Client: The target is an MmpS family membrane protein from Mycobacteriales: MSAASETSAAAQPTGASVGTATMEVTGGSAPVTIRYRINGGPETTETSVTLPWSKDYTVYNEVPSSVSVTGGGEVTCTIMMGRSLVSYKTETNPTCEFAYYG

The starting nanobody, numbered sequentially like the target: QVQLVETGGGLVQTGGSLRLSCKASGRTLSDYDIGWFRQAPGKERDFVAKILWAVGYTTYADSVKGRFTISRDNASNMVYLLMNNLKPEDTAVYYCAAMRQGRLVKYRASVYDYWGQGTQVTVSS

Consultant: The structures and binding effects are computed rather than measured, and could be mistaken.

Client: Classify the binder replacements V55T, V105I and Y107S, together, as affinity-enhancing, affinity-reducing or neutral.

Consultant: Strongly affinity-reducing, by prediction. The binder's Val55, in CDR2, rests against target Tyr88, while its CDR3 residues Val105 and Tyr107 meet target Tyr101 and Gly102. Added polarity and a lost ring may spoil that packing, but the variant has no reliable pose. The starting design remains the reference until something beats it.

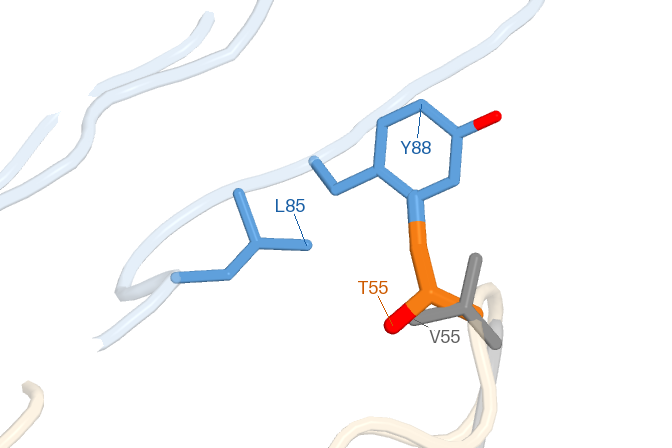
V55T near target Leu85 and Tyr88, with the old side chain gray, the new one orange and target residues blue. Dashes in these pictures mark polar contacts in a single prediction; a bond that most other predictions lack is treated as absent in the text.

Client: True or false: Y57R, G102D and L104F make a weaker binder.

Consultant: True, it is predicted to be much weaker. The binder's Tyr57 lies against target Ser84 and Leu85. Its Gly102 forms backbone hydrogen bonds with target Val86 and Ala99, and its Leu104 nestles against target Val86, Phe98 and Tyr100. New charge and bulk could disturb these close fits, though no dependable pose emerges.

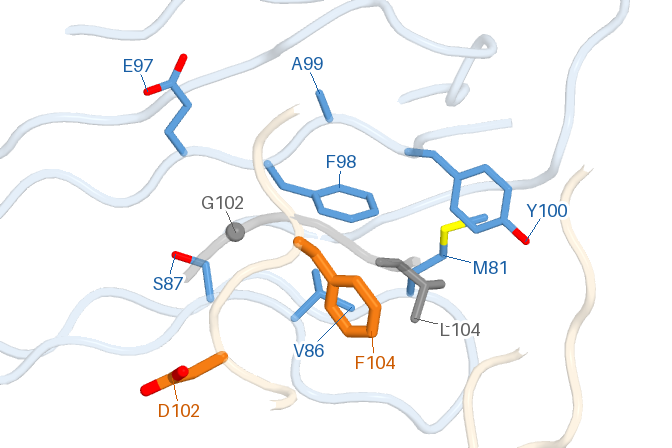
L104F and G102D with target Val86, Phe98, Ala99 and Tyr100.

Client: Is L104E with V111A an upgrade over the reference?

Consultant: No, it's a large predicted downgrade, with the placement uncertain. Glutamate brings charge to the binder's hydrophobic contact at 104, which is probably costly. Alanine also shortens the binder's Val111, which leans on target Tyr101.

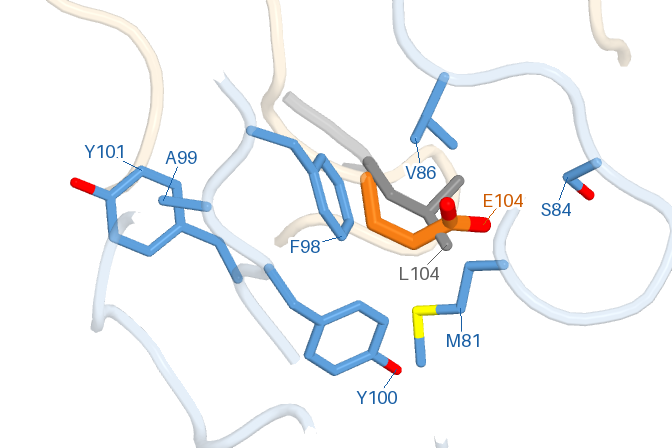
L104E with target Val86, Phe98 and Tyr100.

Client: Would D31F, Q101D and R103K hurt the binder's grip?

Consultant: Yes, predicted binding weakens sharply, leaving no trustworthy pose. Replacing the binder's CDR1 Asp31 removes a like charge near target Glu91, which might help. But its Gln101 hydrogen-bonds to target Ser87 and the Tyr88 backbone, and its Arg103 lies against target Tyr101. Aspartate and lysine may be poor substitutes.

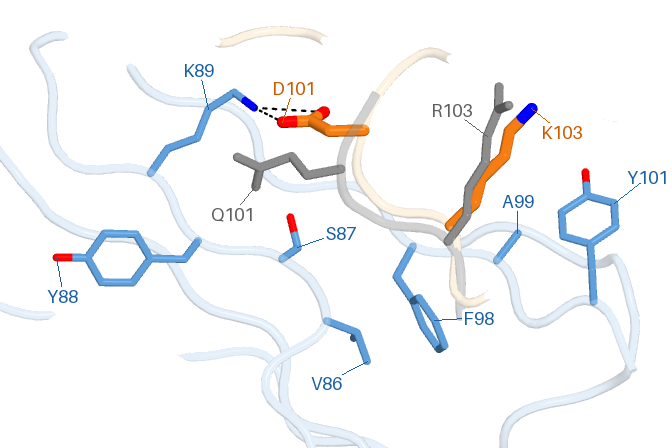
Q101D and R103K with target Ser87, Tyr88, Lys89 and Tyr101.

Client: If the reference acquires G102P, L104W and R108G, which way does binding move?

Consultant: Far downward, most likely. Proline lacks the amide hydrogen that the binder's Gly102 can offer for backbone pairing, and tryptophan may crowd position 104. Glycine removes the side chain that bridges binder Arg108 to target Glu62. With the pose unresolved, these remain inferences.

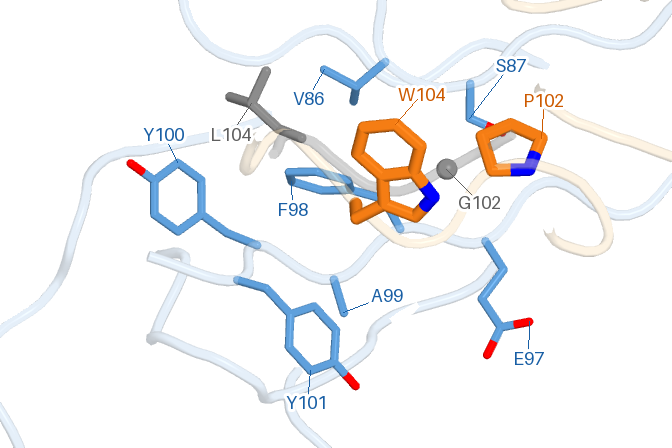
L104W and G102P with target Val86, Phe98, Ala99 and Tyr100.

Client: What happens to binding with D31N, Y57T and L104T?

Consultant: It is expected to get much weaker, and the binder finds no clear position. Asparagine neutralizes the charge near target Glu91, but the threonines remove the binder's CDR2 ring from target Leu85 and put a hydroxyl beside target Phe98. Either could outweigh that relief.

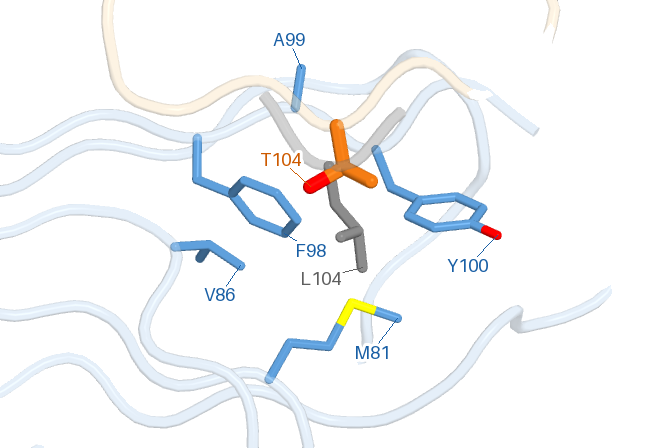
L104T with target Val86, Phe98 and Tyr100.

Client: How would you classify L52H, Y57D and Y107R for affinity?

Consultant: Markedly affinity-reducing in the model, with no credible pose. The binder's Leu52 and Tyr57 both cover target Leu85, whose hydrocarbon side chain probably suits histidine and aspartate poorly. Arginine also replaces the binder's ring beside target Gly102.

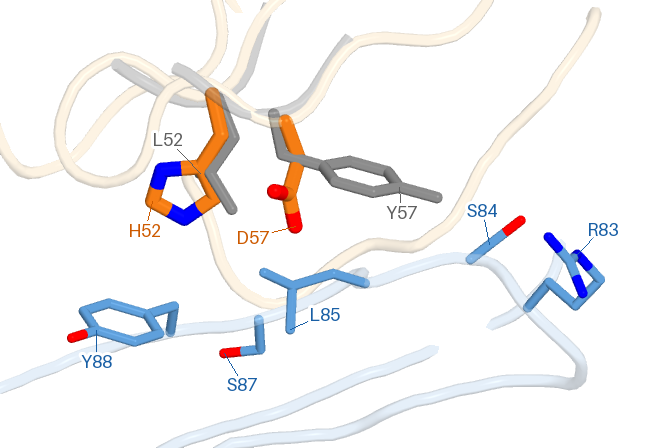
Y57D and L52H overlaid on the reference pose, near target Arg83, Ser84 and Leu85.

Client: True or false: Y57S, Q101F and R103Y weaken binding.

Consultant: True, and heavily, by prediction. Serine probably cannot match the hydrogen bond from binder Tyr57 to the target's Arg83 backbone. The new CDR3 rings may fit awkwardly near target Ser87 and Tyr101, though the pose is too uncertain to tell.

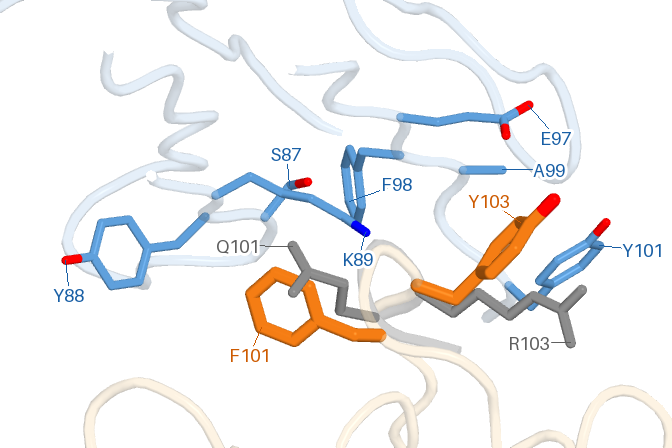
Q101F and R103Y with target Ser87, Tyr88 and Tyr101.

Client: Is V55F with R103L an upgrade?

Consultant: No, it's a steep computed downgrade, without a settled pose. The binder's Val55 and Arg103 touch target Tyr88 and Tyr101 respectively. Both replacements are hydrophobic, so shape may matter more than greasiness beside these rings.

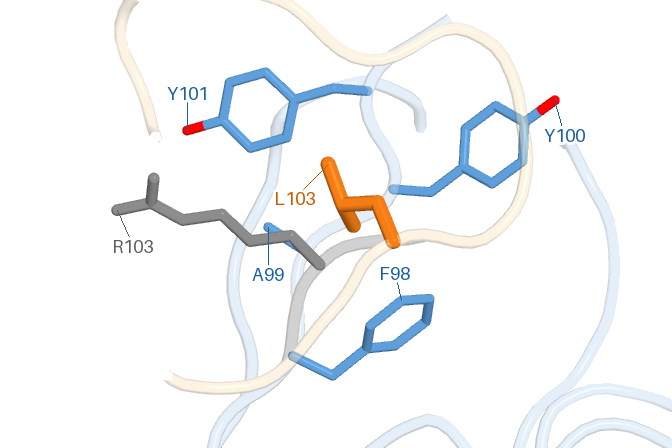
R103L with target Ala99, Tyr100 and Tyr101.

Client: Would V55K, R103S and R108K hurt the grip?

Consultant: Yes, the modelled grip weakens greatly and the placement becomes doubtful. Both binder arginines lie against target Tyr101. Serine is much shorter, and lysine lacks arginine's flat tip, so that ring may lose cover. V55K also puts charge near target Tyr88.

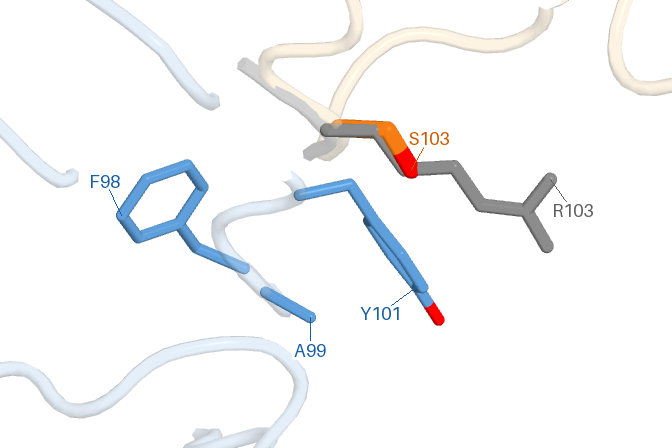
R103S with target Phe98, Ala99 and Tyr101.

Client: Suppose the reference acquires Y57S, L104A and R108K. Where does binding go?

Consultant: Well downward, most likely, with no firm pose. The binder gives up its ring on target Leu85, trims its side chain near target Phe98 and alters its partner for target Glu62. The loss can't be assigned to any one replacement.

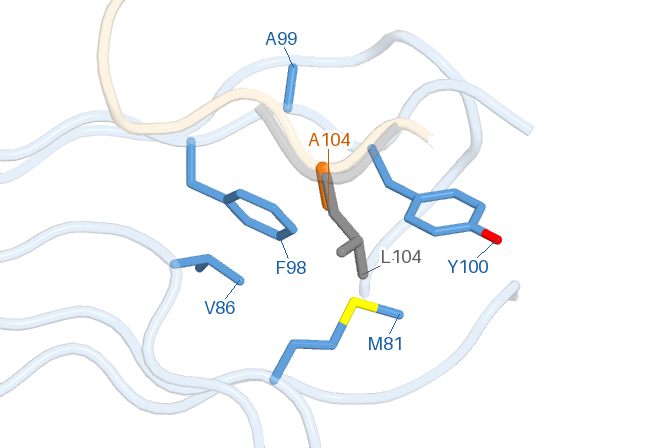
L104A with target Val86, Phe98 and Tyr100.

Client: What happens if we go with A54H and Y57K?

Consultant: Predicted binding gets far weaker. The binder's Ala54 only grazes target Tyr88, and histidine adds bulk there. Lysine replaces the binder's Tyr57 ring with a positive charge near target Arg83, plausibly a poor match, although the variant can't be placed reliably.

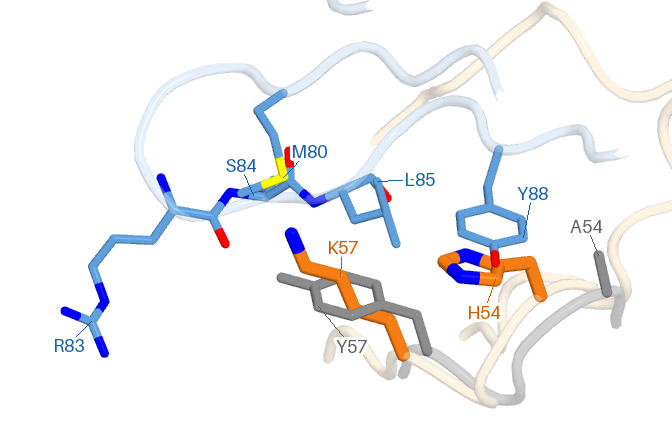
Y57K and A54H superimposed on the reference pose, near target Arg83, Leu85 and Tyr88.

Client: Classify L52T, R103I and L104F: enhancing, reducing or neutral?

Consultant: Severely affinity-reducing, as computed, and the pose is unclear. Threonine offers target Leu85 less hydrophobic surface, while branched isoleucine and bulky phenylalanine may distort CDR3 where it meets target Phe98 through Tyr101. The starting design is still the reference.

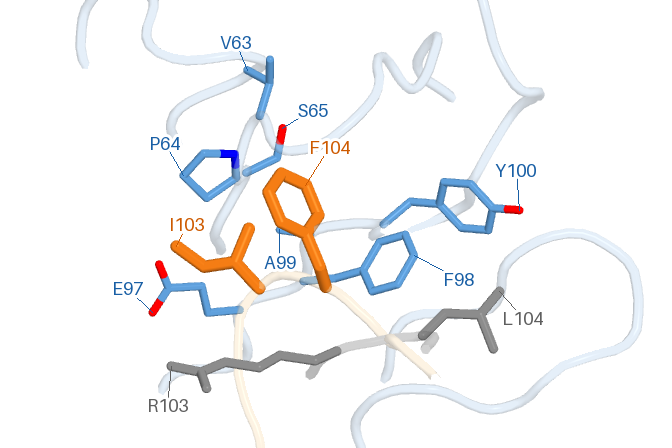
L104F and R103I laid onto the reference pose, near target Phe98, Ala99 and Tyr100.

Client: True or false: L52M with V105P makes a weaker binder.

Consultant: False, it is predicted to become stronger. The binder's Leu52 touches only target Leu85, whereas flexible Met52 also reaches Val86 and Ser87 along that strand. Its Pro105 keeps valine's contact with target Tyr101, adds Tyr100 and may stiffen CDR3. Elsewhere, binder Asp31 no longer sits close to target Glu91, and binder Gln101 loses contact with target Lys89. Broader packing plausibly explains the gain, though neither replacement is isolated. This pair joins the reference.

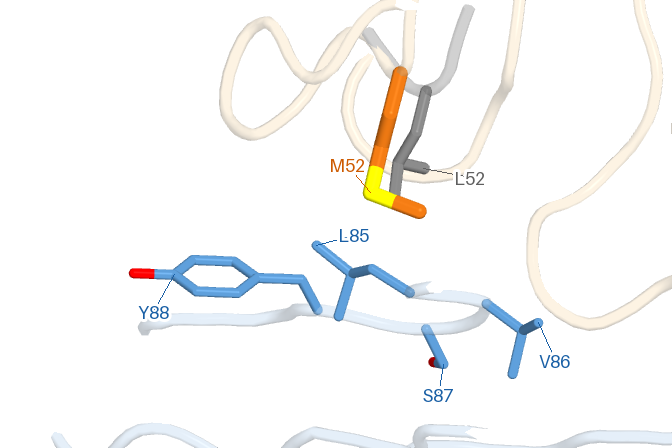
L52M with target Leu85, Val86, Ser87 and Tyr88.

Client: Is the combination M52L, P105V and K106L an upgrade?

Consultant: No, it's a major predicted downgrade, lacking a convincing pose. It undoes both previous replacements, presumably surrendering their extra packing. The binder's Lys106 only brushes target Ser84, so contacts say little about leucine there. The reference keeps Met52 and Pro105.

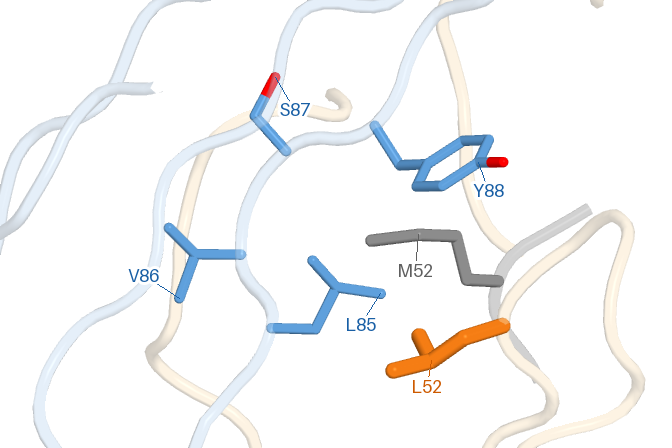
M52L overlaid on the reference pose, near target Leu85, Val86 and Ser87.

Client: Would Q101T, L104A and K106V hurt the grip?

Consultant: No, they are predicted to improve it greatly, and they enter the reference. The binder's Thr101 still touches target Ser87 but loses glutamine's hydrogen bonds. Its Ala104 gives up target Met81 and Val86, yet keeps Phe98, Tyr100 and the backbone bonds to Ala99 and Tyr101. Its Val106 makes no lasting contact.

These losses don't explain the gain. Perhaps smaller side chains let CDR3 settle more comfortably. L104A also appears in the much poorer round with Y57S and R108K, so the accompanying residues seem to matter.

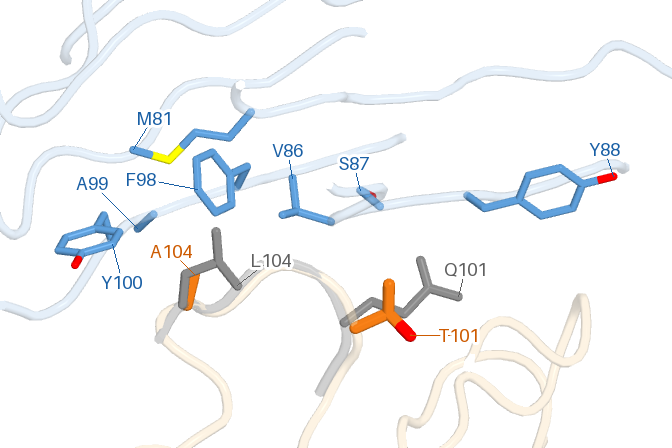
L104A and Q101T with target Val86, Ser87, Phe98 and Tyr100.

Client: Which design is best overall?

Consultant: That last one, carrying L52M, Q101T, L104A, V105P and K106V. It is predicted to bind far better than the start, with a confidently modelled interface: QVQLVETGGGLVQTGGSLRLSCKASGRTLSDYDIGWFRQAPGKERDFVAKIMWAVGYTTYADSVKGRFTISRDNASNMVYLLMNNLKPEDTAVYYCAAMRTGRAPVYRASVYDYWGQGTQVTVSS

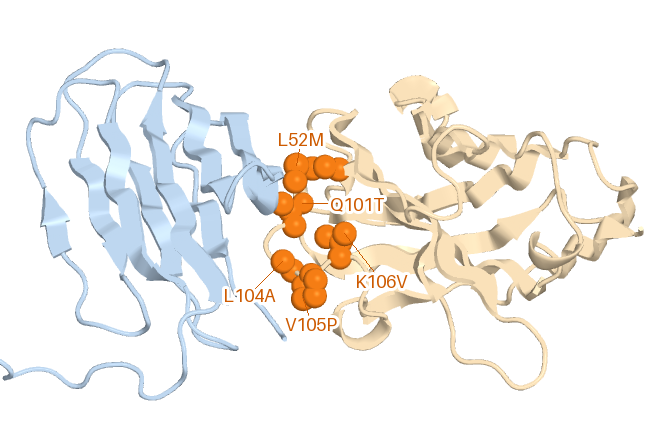
The whole final complex, target pale blue and binder pale orange, with side chains that differ from the start as orange spheres.

Client: What does this target want from a binder?

Consultant: The predictions favor a CDR3 whose backbone pairs with the target: binder Gly102 with target Val86 and Ala99, and binder Ala104 with target Ala99 and Tyr101. They favor compact side chains nearby, with binder Thr101 on target Ser87 and Ala104 against target Phe98 and Tyr100. The binder's Arg103, Pro105 and Val111 surround target Tyr101, while its Arg108 hydrogen-bonds to the backbone of target Tyr101 and Gly102.

In CDR2, they favor hydrophobic cover for the target's strand: binder Met52 on Leu85 and Val86, binder Tyr57 on Leu85, and binder Val55 on Tyr88. The binder's Asp31 forms a salt bridge with target Lys89 in the final model, despite lying near target Glu91 again.

On the binder, the predictions argue against replacing Tyr57, Gly102 or the arginines at 103 and 108, against polar residues at 52 or 55, and against aromatic or polar side chains at 104. Every round combines replacements, so these cautions are tentative for any single position.